Biochemist: The target is a VOC family protein from Pseudoalteromonas, with this sequence: MSNPFHLSLVVPELRLSEEFYVNFLGCKKGRDTGKWIDIIFFGHQLTLHQETETMKAQSIDHFGVILEKAEWLSIIQKVEVDTLPFVLPPNEKTNDDNSESGKFIINDPAGNLIEFKFYKKSPLIIVS

The starting design is an 85-residue minibinder: SLSRAYGLLFFKALPKILEKHGMTPEQAKESVKKLYQNAKLYRKVYRELVPIAKLYDAGKLTEEETKKRLAAVLKRAIKELEALQ

Structure prediction before any mutation:
């Protein structure tokens, strides 16, 4: 990917969210100012801001990432080892072109929905 | 760390607290799972748990006082979840 995606979230407890992304998911942390931190989220920039009286979370439906199947499976393993529930259990299907895909959804500590997907054959809208 | 304590508390300890307050192990696990799967309610619960944990970490609550407050939050949330069904 030549142009990484950027997402910014406001979270109630910055260090709680940091532990989830860094320690549980295994993402590396970038910059850390104490008021906000960058998470290297599968090659993209996820910035987490500490909630304040003047900076409050805005609702998004969900966000996520498309992974190679091996990495997609490795995250399922982490979720199952720690006995976290799924919001949406891992589900695989055969697409109209007979390729496979799969997805699952979990919460982060702030209740943001994160969707993890794989495609055996990438849709044309992801590659050009 | 604070997020580790909350993660372990929510998914490993909270079903046991519910069991002690009258749920079977199966009911407790299912209730916590359904709560987790309702993103709006989960966010509400998480925000209610944070102040309790901060008081505990500051030494202002005993372990028993903390468990009592967590159980109250969970019972309220389970009641709200059941009302949605």
């Amino acid at each position: 990917m030549s142009n990484p995606f950027h997402l910014s979230l406001v979270v109630p407890e910055l260090r709680l969210s940091e532990e989830f992304y860094v320690n549980f998911l295994g993402c590396k942390k970038g910059r850390d100012t104490g008021k906000w931190i960058d998470i290297i989220f599968f090659g993209h920039q996820l910035t987490l801001h500490q909630e304040t009286e003047t900076m409050k979370a805005q609702s998004i439906d969900h966000f996520g990432v498309i992974l190679e199947k091996a990495e997609w499976l490795s995250i399922i393993q982490k979720v199952e080892v720690d006995t976290l529930p799924f919001v949406l259990p891992p589900n695989e299907k055969t697409n109209d072109d007979n390729s496979e895909s799969g997805k699952f959804i979990i919460n982060d500590p702030a209740g943001n929905l994160i969707e993890f997907k794989f495609y055996k054959k990438s849709p044309l809208i992801i590659v050009s | 760390s604070l997020s580790r304590a909350y993660g372990l508390l929510f998914f490993k300890a909270l079903p046991k607290i519910l069991e002690k307050h009258g749920m079977t192990p199966e009911q407790a696990k299912e209730s916590v799972k359904k709560l987790y799967q309702n993103a709006k309610l989960y966010r509400k619960v998480y925000r209610e748990l944070v102040p309790i944990a901060k008081l505990y970490d500051a030494g202002k609550l005993t372990e028993e006082e903390t468990k009592k407050r967590l159980a109250a939050v969970l019972k309220r949330a389970i009641k709200e979840l059941e009302a949605l069904q």

How does it sit on the target?

Structural biologist: It has no reliably predicted position. Every structure and every effect on binding here is a computed judgment of a modelled interface, not a measurement.

Biochemist: Does the replacement Y42R give the binder better predicted affinity than it starts with?

Structural biologist: No, poorer predicted affinity, so the starting design stays. Neither tyrosine nor arginine at this helix 4 position yields a dependable complex, so contacts cannot explain the drop.

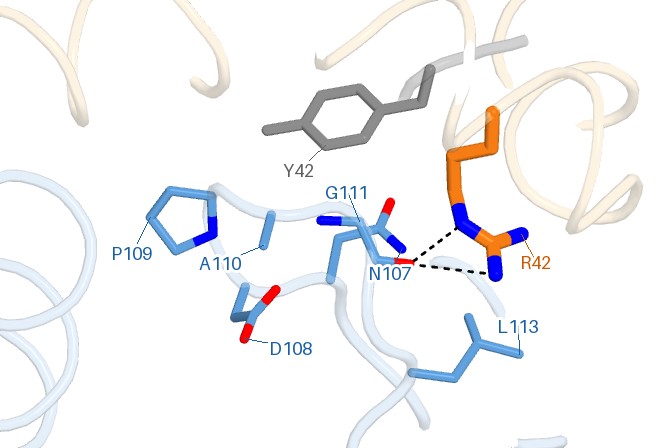
Y42R is shown near target Asn107, Pro109 and Gly111, with the old side chain gray, the new one orange and target residues blue. Dashes in these pictures mark polar contacts in a single prediction; some don't hold up in repeat predictions, and the text doesn't count them.

Biochemist: Is F10R expected to enhance or reduce affinity?

Structural biologist: It is expected to enhance it, and is carried forward. With Phe10 in this loop, the binder has no settled position; Arg10 forms a salt bridge with target Asp82. Pairing opposite charges plausibly supplies an anchor that phenylalanine cannot.

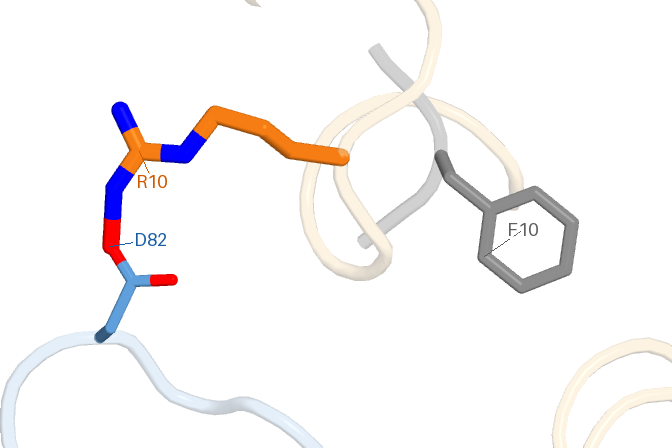
F10R is shown with target Asp82.

Biochemist: If we make K54R, do we lose affinity?

Structural biologist: No, we are predicted to gain it, and this becomes the best design so far. In helix 4, Arg54 retains lysine's salt bridge to target Glu13 and adds a hydrogen bond to the backbone of target Pro12. Arginine's broader charged group probably lets it reach both.

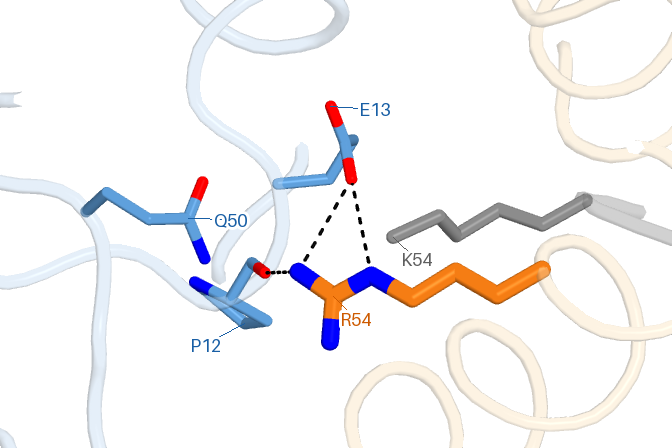
K54R is shown with target Pro12, Glu13 and Gln50.

Biochemist: Do L9W, R43K and R47E together improve on the best design so far?

Structural biologist: No, predicted affinity is far poorer, and the candidate cannot be placed reliably. Beforehand, binder Leu9 rests against target Leu16, Arg43 hydrogen-bonds to the backbone of target Gly111, and Arg47 pairs with target Glu51. A glutamate facing Glu51 could be repelled, but the three effects cannot be separated.

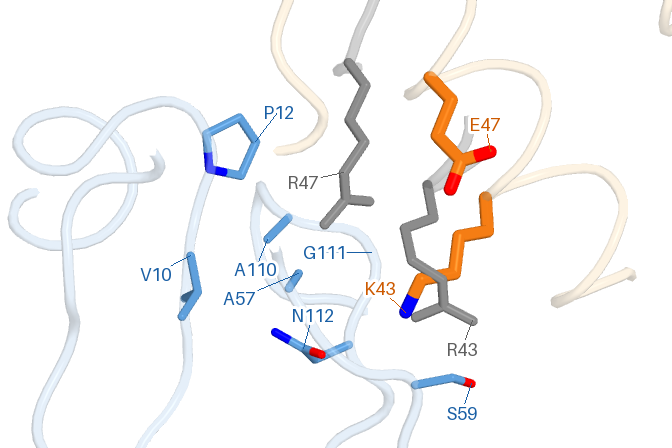
R43K and R47E are shown near target Pro12, Ala110 and Gly111.

Biochemist: Is Y6Q expected to be affinity-enhancing or affinity-reducing?

Structural biologist: Expected to be neither, so Tyr6 stays in helix 1. Glutamine still lies against target Glu13 and adds a hydrogen bond to it, while binder Val50 loses contact with that glutamate. The gain and loss may cancel.

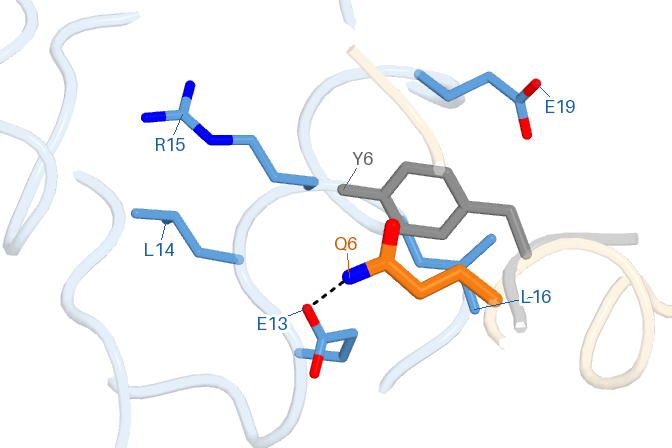
Y6Q is shown with target Glu13, Leu16 and Glu19.

Biochemist: If we make R47K, does affinity suffer?

Structural biologist: Yes, predicted affinity falls, so Arg47 stays in helix 4. Lysine preserves both the packing against target Pro12 and the salt bridge to target Glu51. However, binder Arg43 shifts its hydrogen bonding from the target backbone at Gly111 to Val10 and Ala110, so the cost may be indirect.

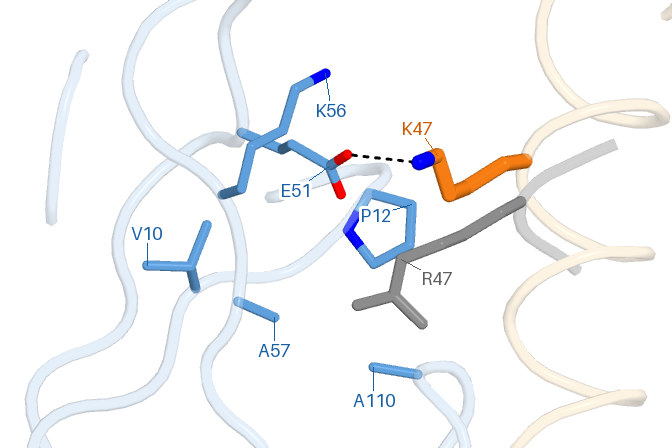
R47K is shown with target Val10, Pro12, Glu51 and Ala110.

Biochemist: Does Y42E give better affinity than the best design so far?

Structural biologist: No, far poorer predicted affinity, with no trustworthy placement. Binder Tyr42 lies against target Asn107 and Gly111. Glutamate removes the ring and introduces a charge; since arginine also fares worse here, the site seems to prefer an uncharged aromatic.

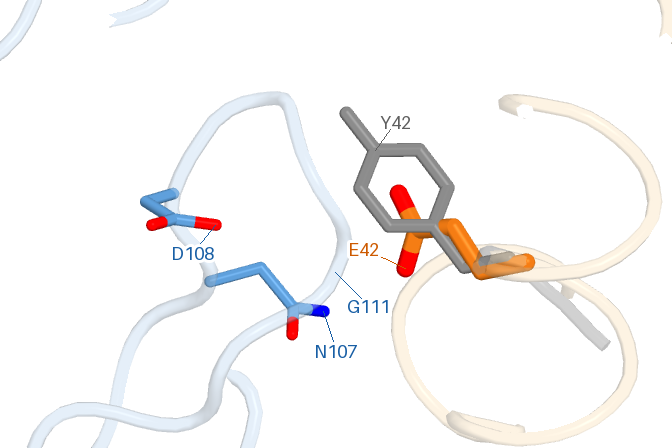
Y42E is laid onto the earlier design's pose beside target Asn107, Asp108 and Gly111.

Biochemist: Should we expect Q37K to raise or lower affinity?

Structural biologist: It is expected to lower it. Gln37, in helix 3, hydrogen-bonds to the backbone of target Phe86, whereas lysine only grazes target Pro85 and Phe86. Binder Phe11 gains contact with target Thr83, but Tyr42 loses target Gly111. The missing hydrogen bond is a likely cost.

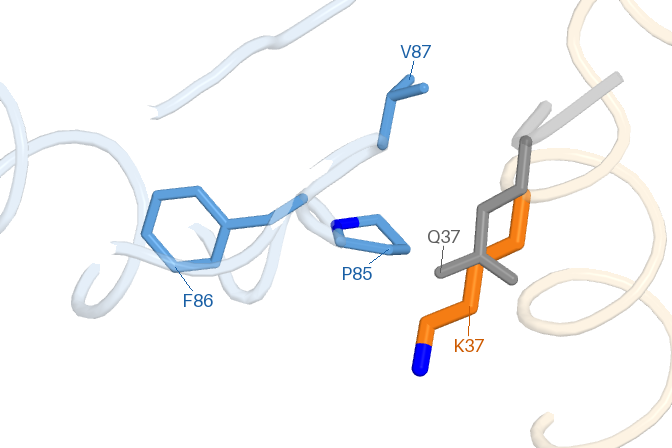
Q37K is shown with target Pro85, Phe86 and Val87.

Biochemist: If we make R54Q, do we lose affinity?

Structural biologist: Yes, computed affinity falls. Glutamine gives up the salt bridge to target Glu13 and the hydrogen bond to target Pro12, scarcely reaching Glu13 at all. That suggests this position needs a positive charge.

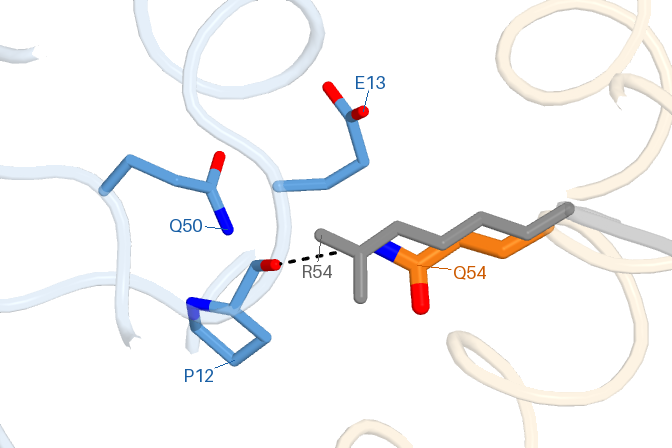
R54Q is shown with target Pro12, Glu13 and Gln50.

Biochemist: Does R43Y give this binder better affinity?

Structural biologist: No, predicted affinity is far poorer, and no dependable complex emerges. Arg43, in helix 4, rests on target Gly111 and hydrogen-bonds to its backbone. A rigid tyrosine ring probably cannot reproduce the reach and bonding geometry of flexible arginine.

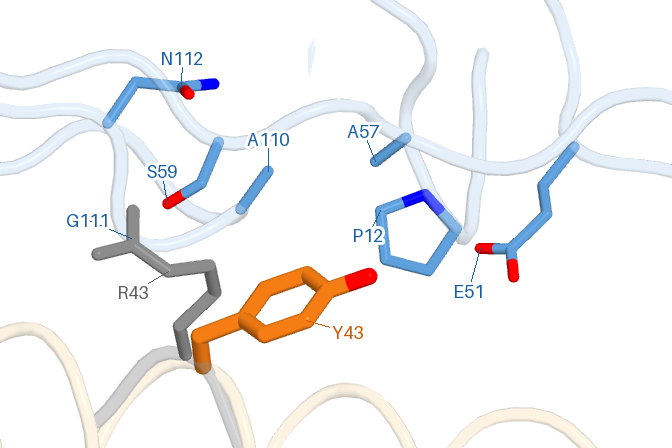
R43Y is laid onto the earlier design's pose near target Ala110, Gly111 and Asn112.

Biochemist: Are Y6I, R43K and R47V together expected to enhance or reduce affinity?

Structural biologist: They are expected to reduce it greatly, leaving the binder's position uncertain. They replace the residues contacting target Glu13, Gly111, Pro12 and Glu51, and valine cannot make Arg47's salt bridge. Both candidates containing R43K fare badly, but neither isolates it.

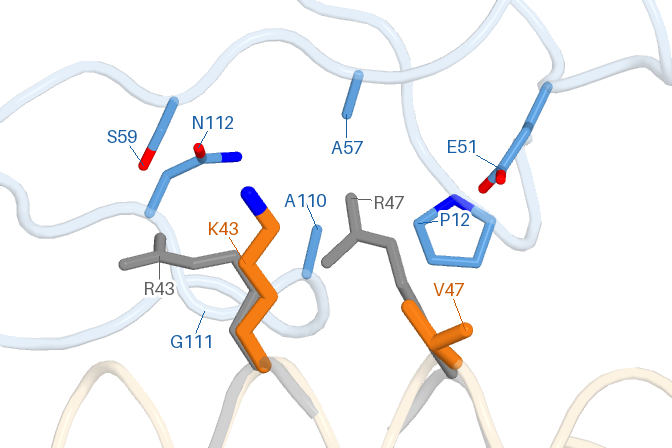
R43K and R47V are laid onto the earlier design's pose near target Pro12, Glu51 and Gly111.

Biochemist: Does making P15A cost us affinity?

Structural biologist: No, predicted affinity rises, and we keep it. Neither residue at this helix 2 position contacts the target steadily, but alanine suits a helix better and may adjust the binder's seating. Binder Leu2 now meets target Glu13, and Tyr6 meets target Glu19. Arg10, whose partner varies between models, switches from Glu19 back to target Asp82.

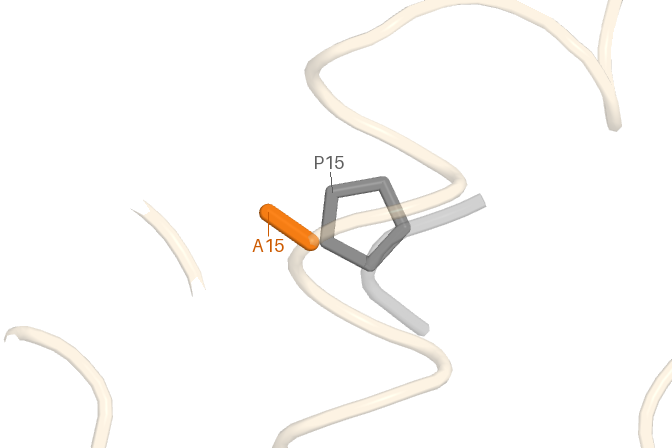
P15A is shown with no target residue close enough to draw.

Biochemist: Do S3K and R54K together give better affinity than the best design so far?

Structural biologist: Yes, better predicted affinity, so both are carried forward. Lys3 in helix 1, like serine, only brushes target Glu19. Lys54 loses the bond to target Pro12 but keeps the Glu13 salt bridge and packs against that residue. Binder Lys12 and Val50 gain contacts with target Thr83 and Leu16, respectively. Since arginine beats lysine at position 54 when changed alone, S3K may help through charge attraction, but it is never tested separately.

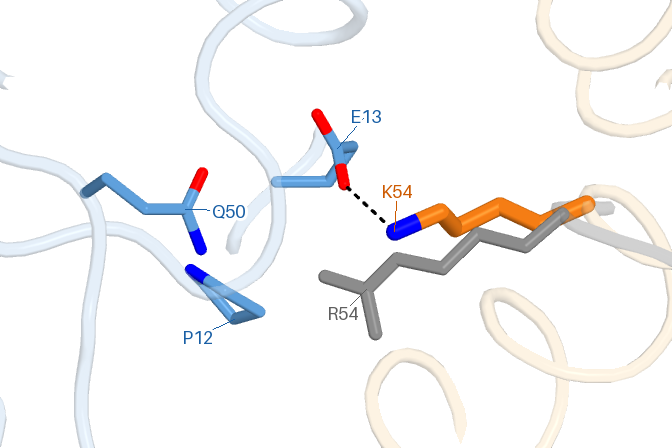
R54K is shown with target Pro12, Glu13 and Gln50.

Biochemist: Is Y36R expected to strengthen or weaken binding?

Structural biologist: It is expected to weaken it greatly, with no reliable placement left. Tyr36, in helix 3, spans target Leu84, Pro85 and Asn107 and makes hydrogen bonds with Asn107. Arginine probably cannot cover that patch as a flat, neutral ring does.

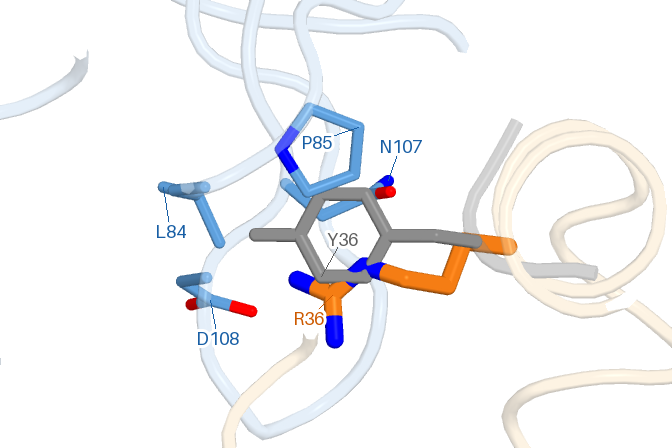
Y36R is shown with target Leu84, Pro85, Asn107 and Asp108.

Biochemist: If we combine L9W, R10H and Y36V, do we lose affinity?

Structural biologist: Yes, predicted affinity falls sharply. Position 9 trades a glancing contact with target Leu16 for one with Pro109. His10 hydrogen-bonds to the backbone of target Asp82 but lacks the salt bridge, and Val36 reaches only target Pro85. Binder Gln37 also loses its hydrogen bond. Several interactions disappear together, so no single replacement takes the blame.

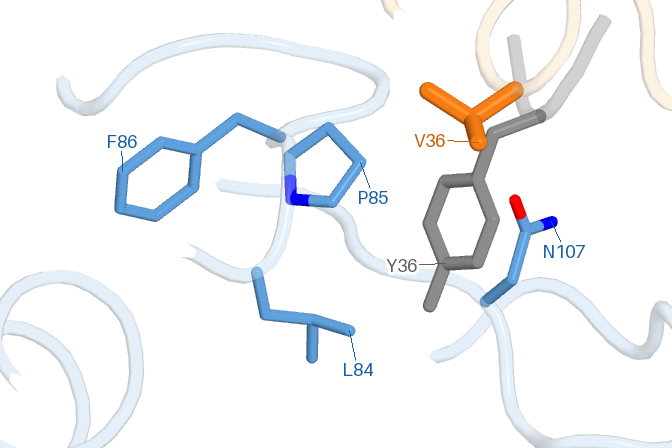
Y36V is shown with target Leu84, Pro85, Phe86 and Asn107.

Biochemist: Do L2F and K20N give this binder better affinity?

Structural biologist: No, far poorer predicted affinity. Phe2, in a loop, meets target Glu13, Arg15 and Leu16 just as leucine does, and position 20 in helix 2 has no lasting contact either way. Binder Tyr6 and Lys12 lose target Phe20 and Thr83, respectively. That hints at altered seating, though the contacts hardly explain so large a drop.

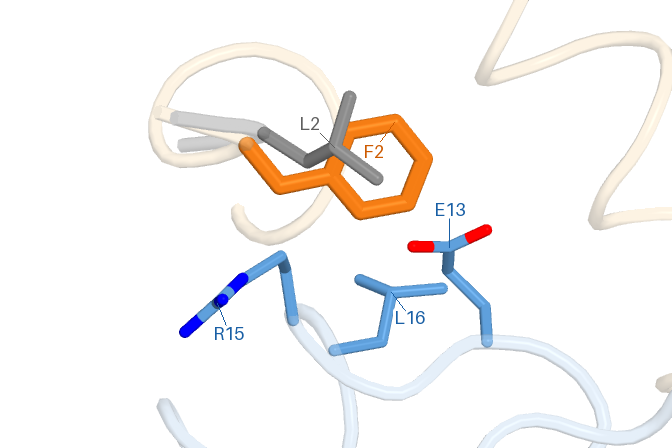
L2F is shown with target Glu13, Arg15 and Leu16.

Biochemist: Are R10K, Q37L and K54H expected to be enhancing or reducing?

Structural biologist: Expected to be strongly reducing. Lys10 still pairs with target Asp82, but Leu37 exchanges the hydrogen bond to target Phe86 for packing against Val87. His54, probably uncharged, offers target Glu13 only a hydrogen bond, and binder Arg43 moves from target Gly111 to Ala110. This fits the earlier losses at positions 37 and 54 without isolating either.

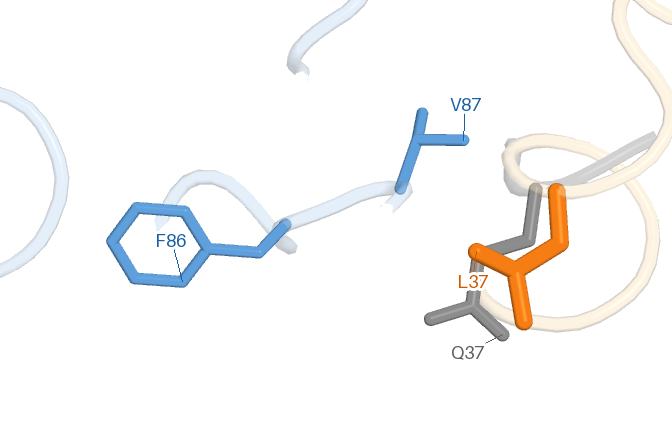
Q37L is shown with target Phe86 and Val87.

Biochemist: If we make L8I, A39P and V50L, do we lose affinity?

Structural biologist: No, we are predicted to gain it, and all three stay. Position 8 in helix 1 still makes no steady contact. In helix 4, Pro39 rests on target Leu113 as alanine does, while Leu50 adds target Pro12 to valine's contacts with Glu13 and Leu16. Binder Tyr36 loses one hydrogen bond to target Asn107, and Lys54 its packing against Glu13. Leucine's longer reach may outweigh those losses, but the gain belongs to the trio.

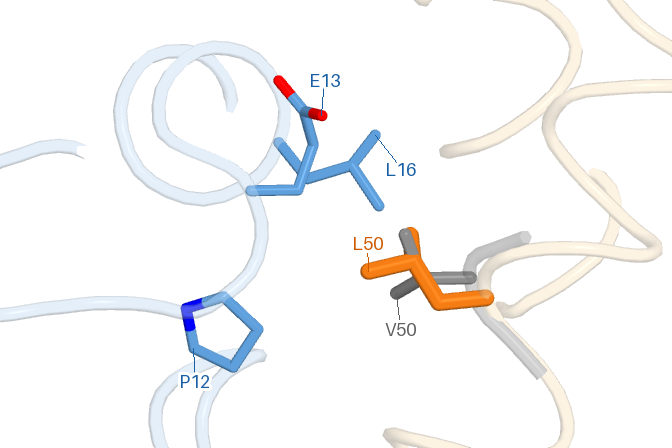
V50L is shown with target Pro12, Glu13 and Leu16.

Biochemist: Which design comes out best overall?

Structural biologist: That last candidate, with a confidently modelled interface and far better predicted binding than the start. It carries S3K, L8I, F10R, P15A, A39P and V50L, with position 54 back to lysine: SLKRAYGILRFKALAKILEKHGMTPEQAKESVKKLYQNPKLYRKVYRELLPIAKLYDAGKLTEEETKKRLAAVLKRAIKELEALQ

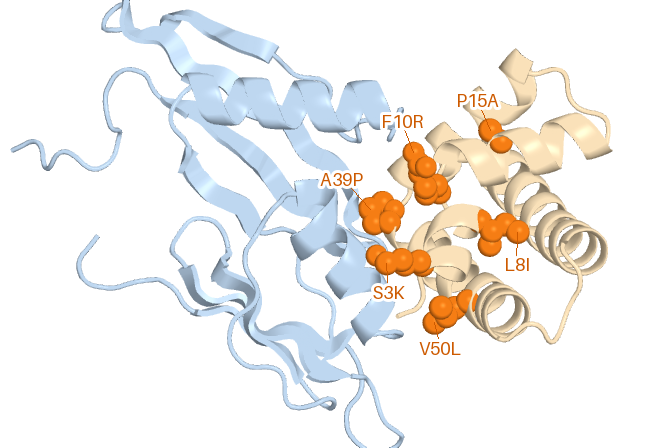
The final complex is shown with the target pale blue, the binder pale orange and side chains that differ from the start as orange spheres.

Biochemist: What does this target want from a binder?

Structural biologist: The predictions favor positive side chains facing its acidic residues: binder Lys3, Arg10, Arg47 and Lys54 pair with target Glu19, Asp82, Glu51 and Glu13, respectively. Position 47 prefers arginine, while position 54 accommodates lysine or arginine.

They also favor aromatic and nonpolar packing. Binder Tyr36 covers target Leu84, Pro85 and Asn107, and Tyr42 covers target Pro109 and Gly111. Binder Leu2, Tyr6, Tyr46 and Leu50 gather around target Leu16, although Tyr46 is never varied and glutamine is tolerated at position 6. Binder Gln37 and Arg43 supply hydrogen bonds to the target backbone at Phe86 and Gly111. Away from the interface, alanine is preferred to proline at position 15.

The predictions argue against putting charges in place of Tyr36 or Tyr42, neutralizing position 54, or giving up those backbone hydrogen bonds with lysine at 37 or tyrosine at 43.